# Changes to an antibody Fv against an Oceanobacillus FeS cluster biogenesis protein

The target was an FeS cluster biogenesis domain-containing protein from Oceanobacillus, possibly just one domain of it. All structures and binding effects here were computed rather than measured, and they may be mistaken.

Target sequence: MKLEFTNEAKELLQKQYEQGDNLYLFYDTEGVCGVNGVPTVRWVTSLPDNAEAIDTNTFPTYVNREQKVFFYNELKLDVRGSLFRLYSNEGILNPSITINKNE

Starting Fv: VH: EVQLVQSGAEVKKPGASVKVSCKASGYTYDNYFMYWVRQAPGQGLEWIGEIFPLLGATNFNEKFKSRATLTVDTSTSTAYLELSSLRSEDTAVYYCARDDSMTYWGQGTLVTVSS VL: DIQMTQSPSSLSASVGDRVTITCKASQNVDIFLAWFQQKPGKAPKGLIYSATKLQSGVPSRFSGSGSGTDFTLTISSLQPEDFATYYCQQSAGNTITFGQGTKVEIK

The predicted pose of the binder on its target:
Amino acid sequence: MKLEFTNEAKELLQKQYEQGDNLYLFYDTEGVCGVNGVPTVRWVTSLPDNAEAIDTNTFPTYVNREQKVFFYNELKLDVRGSLFRLYSNEGILNPSITINKNE
Amino acid sequence: EVQLVQSGAEVKKPGASVKVSCKASGYTYDNYFMYWVRQAPGQGLEWIGEIFPLLGATNFNEKFKSRATLTVDTSTSTAYLELSSLRSEDTAVYYCARDDSMTYWGQGTLVTVSS
Amino acid sequence: DIQMTQSPSSLSASVGDRVTITCKASQNVDIFLAWFQQKPGKAPKGLIYSATKLQSGVPSRFSGSGSGTDFTLTISSLQPEDFATYYCQQSAGNTITFGQGTKVEIK
């Protein structure tokens, strides 16, 4: 499983990055309808017990091991306006992700 | 059913401003982009900009950035495009469109700029 | 800015014909390409998103193909209601650009 950041995504995330930060991919069930939730990316400093490392071109990144099958094998994260898009060759997983420090 | 209903046609003089409204119904408004697109008579489609209502975040075509303002009123589920310093070449039908694939379009608002 | 060039600018076709419209981007737009149909006096209607995905309620005779810079809209068997202008649209990066349009006329 692989996550590739575009140059613009790297630049914006680098402005937020602090030593010890990790990115974490998971399906967020908070505030949404549906059984499986919404796929998203967040900064975390403490990794969840089920976190599994994935290949990236920049930041240390982890996925929820139990949800890994729902993310496709090759992912990209880019930027549009002030929001991030998570997508694969199969389509767009989430077109409007807010990634902020301290949630 | 998602519907986008726009304000009525406008006639303006050069140098004036216009404010077009786009009221959304039948869907959660604040977590989908609202796009603005115009079409001059006999011409193709031109993107003006977009707004993400939840955050008020905007993104503009550079051509319009200095003259266009995008706003939302979440209490009424209404988005607004304001275009200032109008010129005759701003004569067009102005559309709002929403969600990330521009699935839903307003009916269009004709803005005519003439002396 | 990413320029989108459609070919042809117009075409004449008969009901039942296979119609192919191409769209070329000046730089890589990945999967961020959509196709729209517009009839006179009407707002555009989405046909294809993410280069190849059919919008809900769009007939299966419409299909999209391509990635990166070269994209194609295909109508496998043209119907009377398909006479319209078609636009491609890129949404890669921080801009949206439409192609200049392709008018499909009855022969």

Residues are numbered sequentially along each chain, not by an antibody scheme.

The starting design sat across the target's strands and adjoining loops. Target R80 formed a salt bridge with heavy-chain E50, hydrogen-bonded to the CDR-L3 backbone and lay against light-chain I96. Light-chain D30, I31 and F32 surrounded target Y87, with D30 also pairing with target K76. Heavy-chain F33 and F52 covered target L83, and heavy-chain D100 rested on target P95.

## 1. Heavy-chain L55V and light-chain G93E

Modeled together, heavy-chain L55V and light-chain G93E appeared to impair binding severely. L55 in CDR-H2 had grazed target L83 and T98, and G93 in CDR-L3 had made a backbone hydrogen bond to target R80. The mutant could not be placed reliably, so its contacts were unknown. Glutamate may have crowded a turn suited to glycine, but neither change was tested alone.

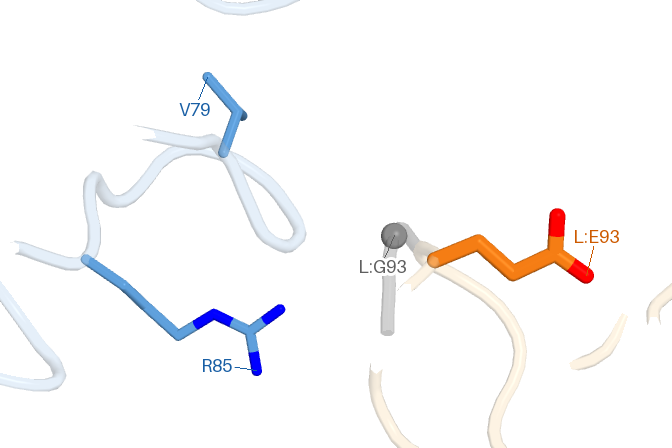
Light-chain G93E laid onto the earlier design's pose near target V79 and R85, with the old side chain gray, the new one orange and target residues blue. Only one of the repeated predictions is pictured each time, with dashes for its possible hydrogen bonds; the text counts only contacts that most of the models share.

## 2. Heavy-chain F52H

Predicted binding improved under heavy-chain F52H. The CDR-H2 phenylalanine had lain against target L83 and S96, whereas histidine hydrogen-bonded to S96. Heavy-chain L55 and A57 now covered L83, and heavy-chain Y32 reached target P95. A smaller, polar ring probably suited the serine while letting its neighbors settle closer. This became the best design so far.

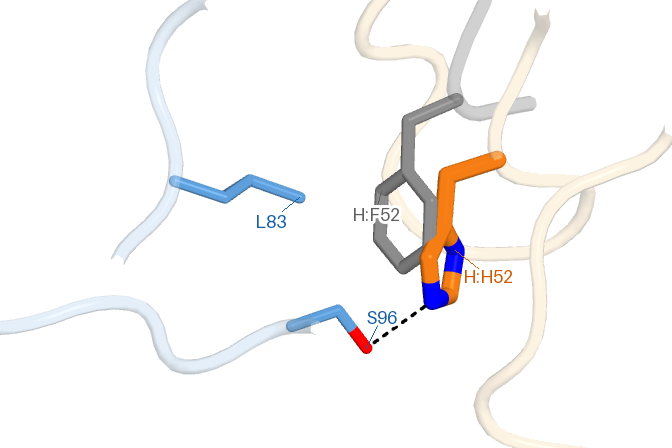
Heavy-chain F52H with target L83 and S96.

## 3. Heavy-chain Y32F

Applied to this binder, heavy-chain Y32F was predicted to be neutral and was not kept. The CDR-H1 tyrosine had touched target P95, while phenylalanine made no lasting contact. Light-chain K53 also lost its hydrogen bond to the backbone of target E90. Neither interaction seemed essential.

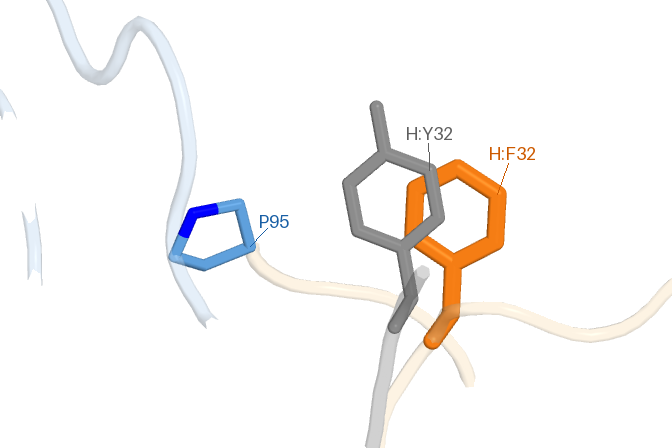
Heavy-chain Y32F with target P95.

## 4. Heavy-chain Y32F and light-chain I31P

With heavy-chain Y32F and light-chain I31P, predicted affinity declined from the best design so far. F32 again missed target P95. In CDR-L1, I31 had spanned target Y87, N89 and G91, but proline reached only Y87. Neighboring D30 lost its bonds to target K76 and Y87, and heavy-chain N31 lost its backbone bond to target S96. Since Y32F alone was neutral, proline was the likelier cause, perhaps by distorting the loop.

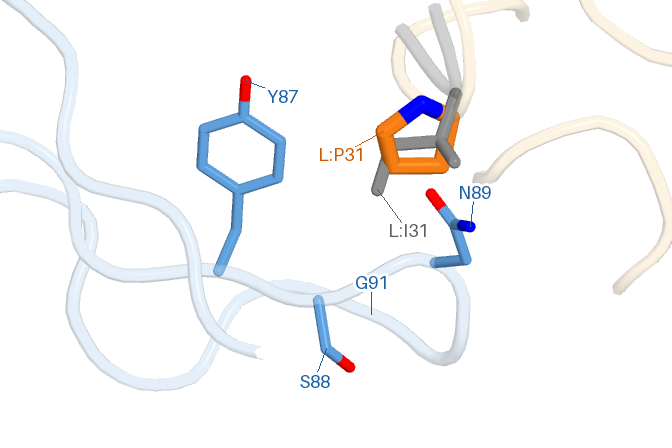
Light-chain I31P with target Y87, S88, N89 and G91.

## 5. Heavy-chain N31D and light-chain G93P

Heavy-chain N31D with light-chain G93P weakened modeled binding. N31 in CDR-H1 had hydrogen-bonded to target N94 and S96, and aspartate held neither. P93 kept the backbone bond to target R80, and light-chain A92 added another. However, light-chain N94 let go of target G81, and heavy-chain Y32 left target P95. Either change could have been responsible.

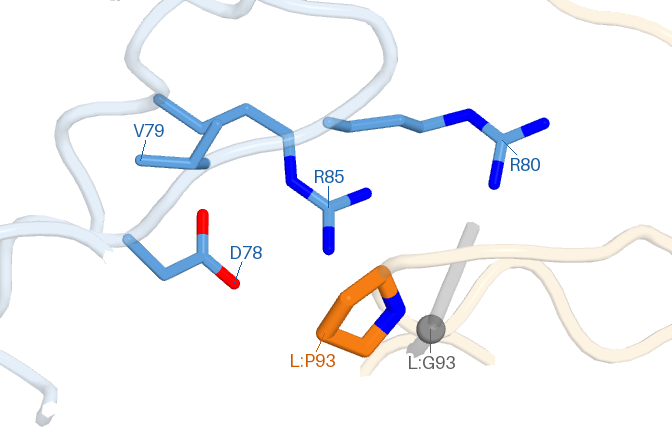
Light-chain G93P with target D78, V79, R80 and R85.

## 6. Heavy-chain D100N

Heavy-chain D100N appeared to leave modeled binding unaffected and was set aside. Asparagine rested on target P95 just as the CDR-H3 aspartate had, and heavy-chain F33 gained contact with target S96. The negative charge, which had no salt-bridge partner on the target, seemed dispensable.

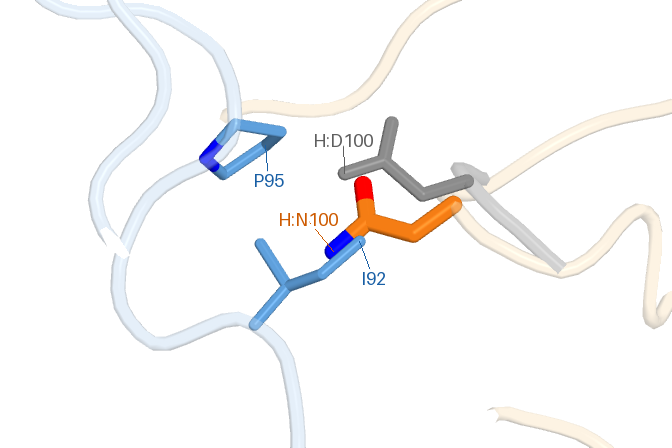
Heavy-chain D100N with target I92 and P95.

## 7. Heavy-chain F33D

Predicted binding was preserved under heavy-chain F33D, which was not adopted. The CDR-H1 ring had leaned on target L83, whereas aspartate only brushed target S96. Heavy-chain N31 also lost its backbone bond to S96. The contacts did not explain why losing a hydrophobic ring cost so little.

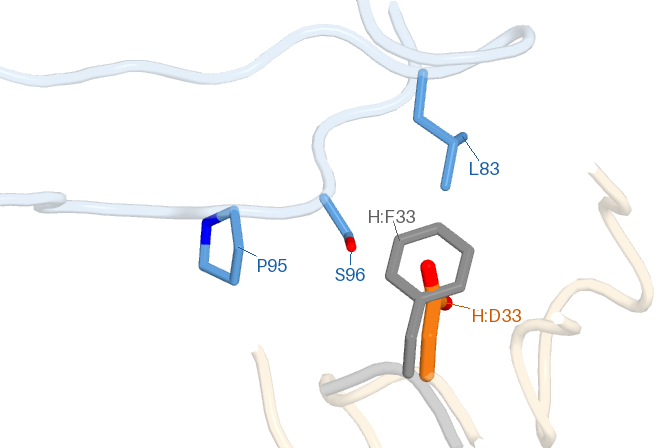
Heavy-chain F33D with target L83, P95 and S96.

## 8. Heavy-chain Y29W

Heavy-chain Y29W was predicted to be neutral for binding and was not carried forward. The CDR-H1 tyrosine had touched target V32, but tryptophan found no consistent partner. Heavy-chain D100 also came off target P95, and light-chain K53 lost its bond to target E90. These contacts were probably peripheral.

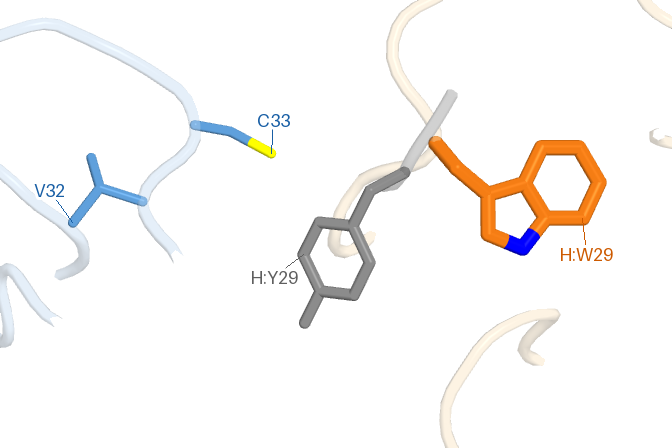
Heavy-chain Y29W with target V32 and C33.

## 9. Heavy-chain Y29I and light-chain F32H

For heavy-chain Y29I with light-chain F32H, predicted affinity fell far below the best design so far. I29 lost target V32. H32 in CDR-L1 kept phenylalanine's contacts with target R85, Y87 and I92 and added a hydrogen bond to target D78. Meanwhile, light-chain G93 and T95 lost their backbone bonds to target R80. Because losing V32 had been tolerated before, the loosened hold on R80 was the more plausible explanation, though neither change was isolated.

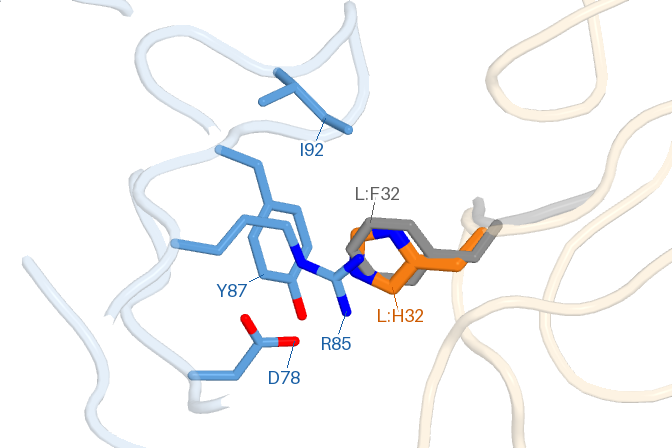
Light-chain F32H with target D78, R85, Y87 and I92.

## 10. Light-chain T95S/I96L

Light-chain T95S/I96L strengthened modeled binding. Both positions lay in CDR-L3 beside target R80. S95 did not steadily keep threonine's backbone bond to the arginine, while L96 lay against it as isoleucine had. Removing the beta-branched side chains might have eased the loop's fit, but the contacts showed no clear reason for the gain. Both changes entered the best design so far.

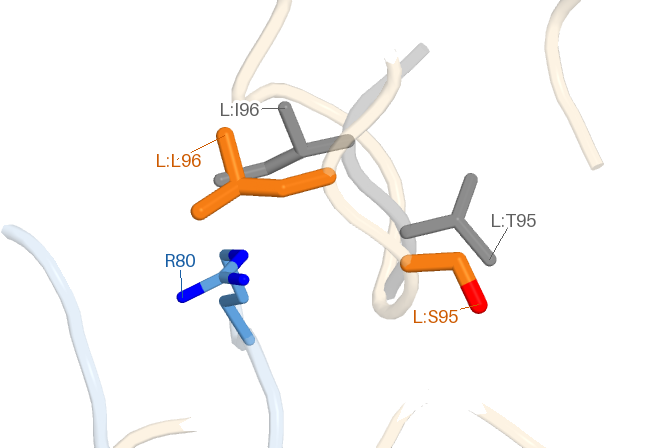
Light-chain T95S/I96L with target R80.

## 11. Light-chain N94S

In the model, light-chain N94S appeared to impair binding drastically. This CDR-L3 asparagine had hydrogen-bonded through its backbone to target R80 and had also bonded to the backbone of target G81. With serine, no dependable binding position emerged. The shorter side chain may have been unable to reach G81 or support the turn.

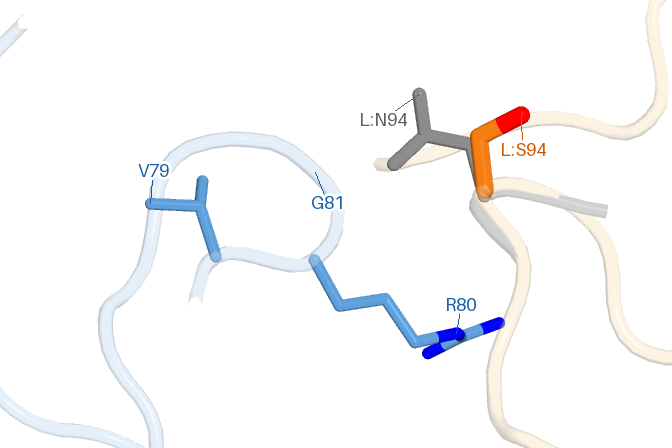
Light-chain N94S laid onto the earlier design's pose, with target V79, R80 and G81.

## 12. Heavy-chain F33Y

Predicted binding was impaired under heavy-chain F33Y. Phenylalanine had touched target L83 and S96, and tyrosine kept only L83, although heavy-chain N31 gained a hydrogen bond to S96. Since the smaller aspartate had been tolerated, the trouble was more likely the room needed for the hydroxyl than polarity itself.

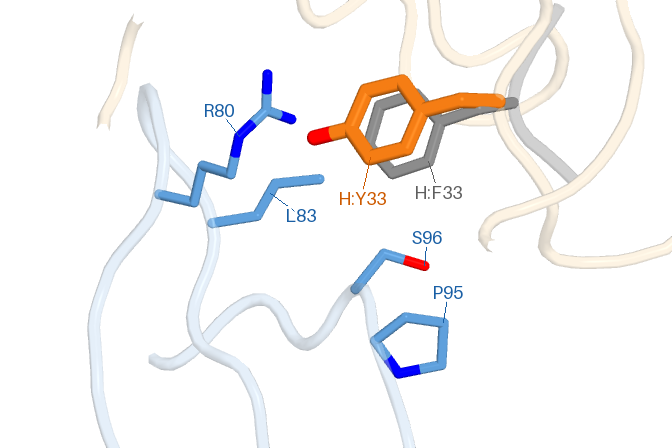
Heavy-chain F33Y with target R80, L83, P95 and S96.

## 13. Light-chain A51R

Applied to this binder, light-chain A51R was predicted to be beneficial. The CDR-L2 alanine had made no regular contact, but arginine hydrogen-bonded to the backbone of target N89. Nearby light-chain K53 also settled against target E90. A long, positive hydrogen-bond donor plausibly suited this acidic loop. The mutant became the best design so far.

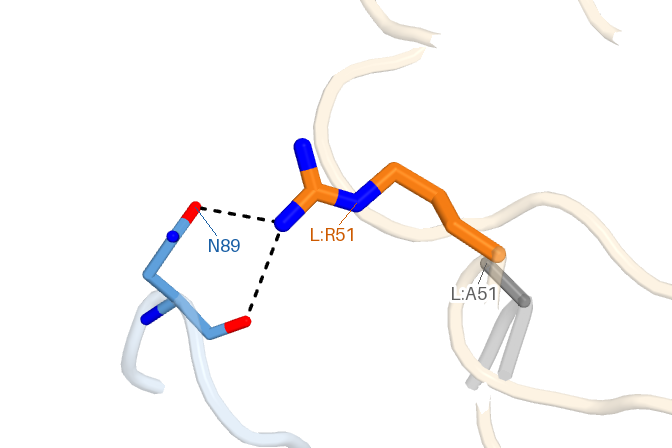
Light-chain A51R with target N89.

## 14. Heavy-chain D100W and light-chain D30A

Heavy-chain D100W with light-chain D30A lowered predicted affinity relative to the best design so far. W100 kept target P95 and added target I92, which light-chain I31 also reached. A30 gave up the salt bridge to target K76 and the hydrogen bond to target Y87, and light-chain K53 drew back from target E90. The polar losses may have outweighed the new hydrophobic contact, though tryptophan could also have done harm.

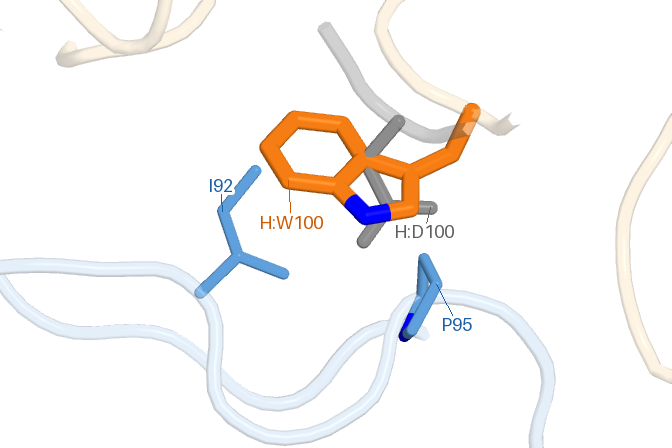
Heavy-chain D100W with target I92 and P95.

## 15. Heavy-chain E50L

Heavy-chain E50L greatly weakened modeled binding. The CDR-H2 glutamate had formed a salt bridge with target R80, which leucine merely skimmed. Heavy-chain F33 and L55 lost target S96 and T98, respectively. New hydrogen bonds from heavy-chain N31 to target S96 and from light-chain N94 to target E8 did not compensate. The enclosed arginine probably needed its opposing charge.

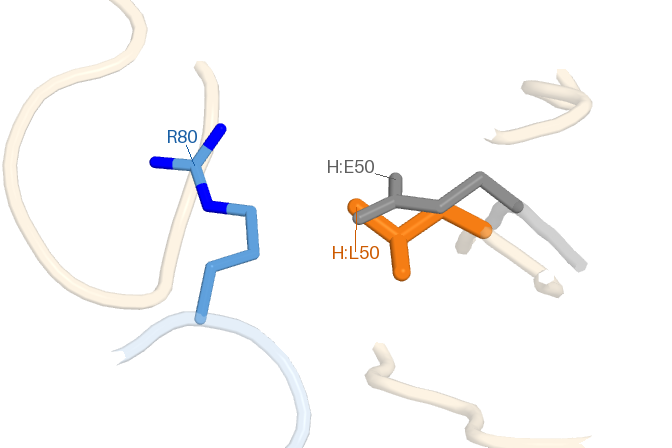
Heavy-chain E50L with target R80.

## 16. Light-chain T52S/S95T

Light-chain T52S/S95T appeared to leave modeled binding unaffected and was not retained. Position 52 in CDR-L2 stayed clear of the target with either residue. In the best design so far, S95 did make a backbone bond to target R80, and threonine kept it. This hinted that I96L had mattered more in mutant 10, without proving it.

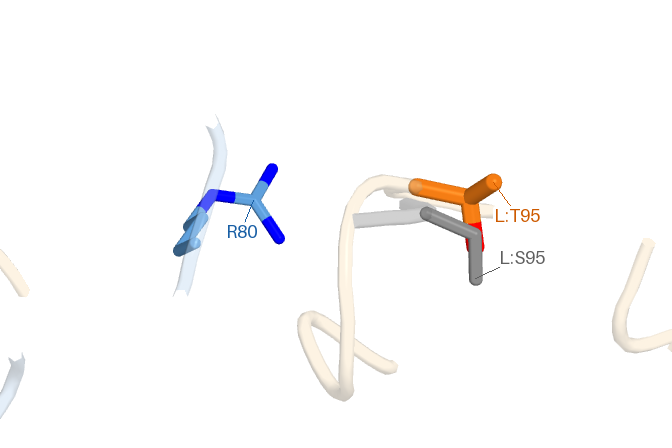
Light-chain S95T with target R80.

## 17. Light-chain S91I/N94G

Predicted binding was badly impaired under light-chain S91I/N94G. The backbone of S91 in CDR-L3 had bonded to target R80 and R85, and isoleucine kept only R85. G94 lost the bond to target G81 and only grazed R80, while heavy-chain L55 left target T98. The result agreed with the sensitivity seen for N94S, though the bulkier I91 may have contributed.

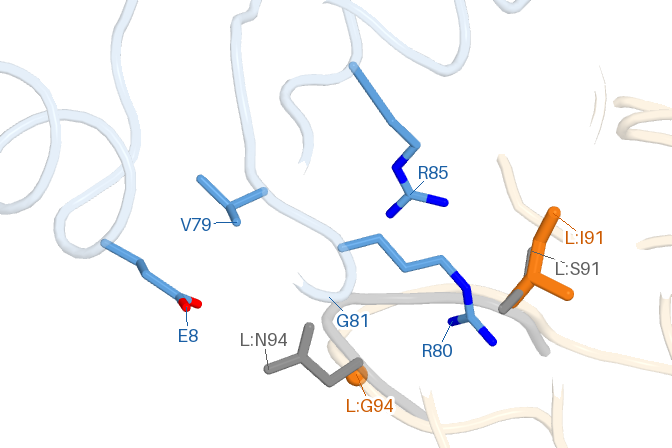
Light-chain S91I/N94G with target E8, V79, R80, G81 and R85.

## 18. Heavy-chain N59E and light-chain D30Y

Together, heavy-chain N59E and light-chain D30Y were predicted to be detrimental. N59 in CDR-H2 had rested on target G81, which glutamate scarcely reached. Y30 exchanged aspartate's bonds to target K76 and Y87 for glancing contact. As in mutant 14, light-chain I31 gained target I92 and light-chain K53 drew back from target E90. The repeated pattern suggested that D30 mattered, although it was never changed alone.

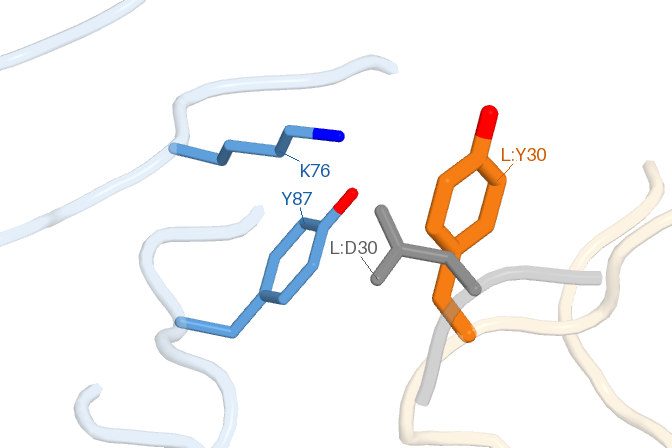
Light-chain D30Y with target K76 and Y87.

## The best design and what the target wants

The best design overall was mutant 13, carrying heavy-chain F52H and light-chain A51R/T95S/I96L. It was predicted to bind far better than the start, with a confidently modeled interface.

Final Fv: VH: EVQLVQSGAEVKKPGASVKVSCKASGYTYDNYFMYWVRQAPGQGLEWIGEIHPLLGATNFNEKFKSRATLTVDTSTSTAYLELSSLRSEDTAVYYCARDDSMTYWGQGTLVTVSS VL: DIQMTQSPSSLSASVGDRVTITCKASQNVDIFLAWFQQKPGKAPKGLIYSRTKLQSGVPSRFSGSGSGTDFTLTISSLQPEDFATYYCQQSAGNSLTFGQGTKVEIK

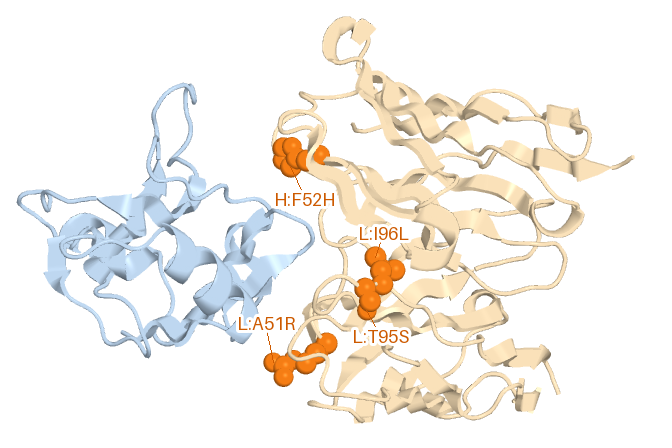
The final complex, with the target pale blue, the binder pale orange and side chains that differ from the start as orange spheres.

Above all, the predictions favored a firm hold on target R80 and G81. That meant an acidic side chain at heavy-chain 50, asparagine at light-chain 94, and a CDR-L3 backbone able to bond to the arginine. The best version of that loop had small residues at 91 and 93, serine or threonine at 95, and leucine at 96.

Around target K76 and Y87, the models favored aspartate at light-chain 30, followed by hydrophobic I31 and F32, though that evidence came from paired changes. On the flanking loops, they rewarded well-placed hydrogen bonds: histidine at heavy-chain 52 for target S96, and arginine at light-chain 51 for the backbone of target N89. Heavy-chain F33, L55 and A57 covered target L83, and heavy-chain 29, 32 and 100 tolerated similar residues.

The predictions argued against leucine at heavy-chain 50, a shorter side chain at light-chain 94, tyrosine at heavy-chain 33 and, less certainly, proline at light-chain 31 or the replacement of light-chain G93. New contacts elsewhere did not rescue the mutants that gave up the R80 salt bridge or the bonds around K76 and Y87.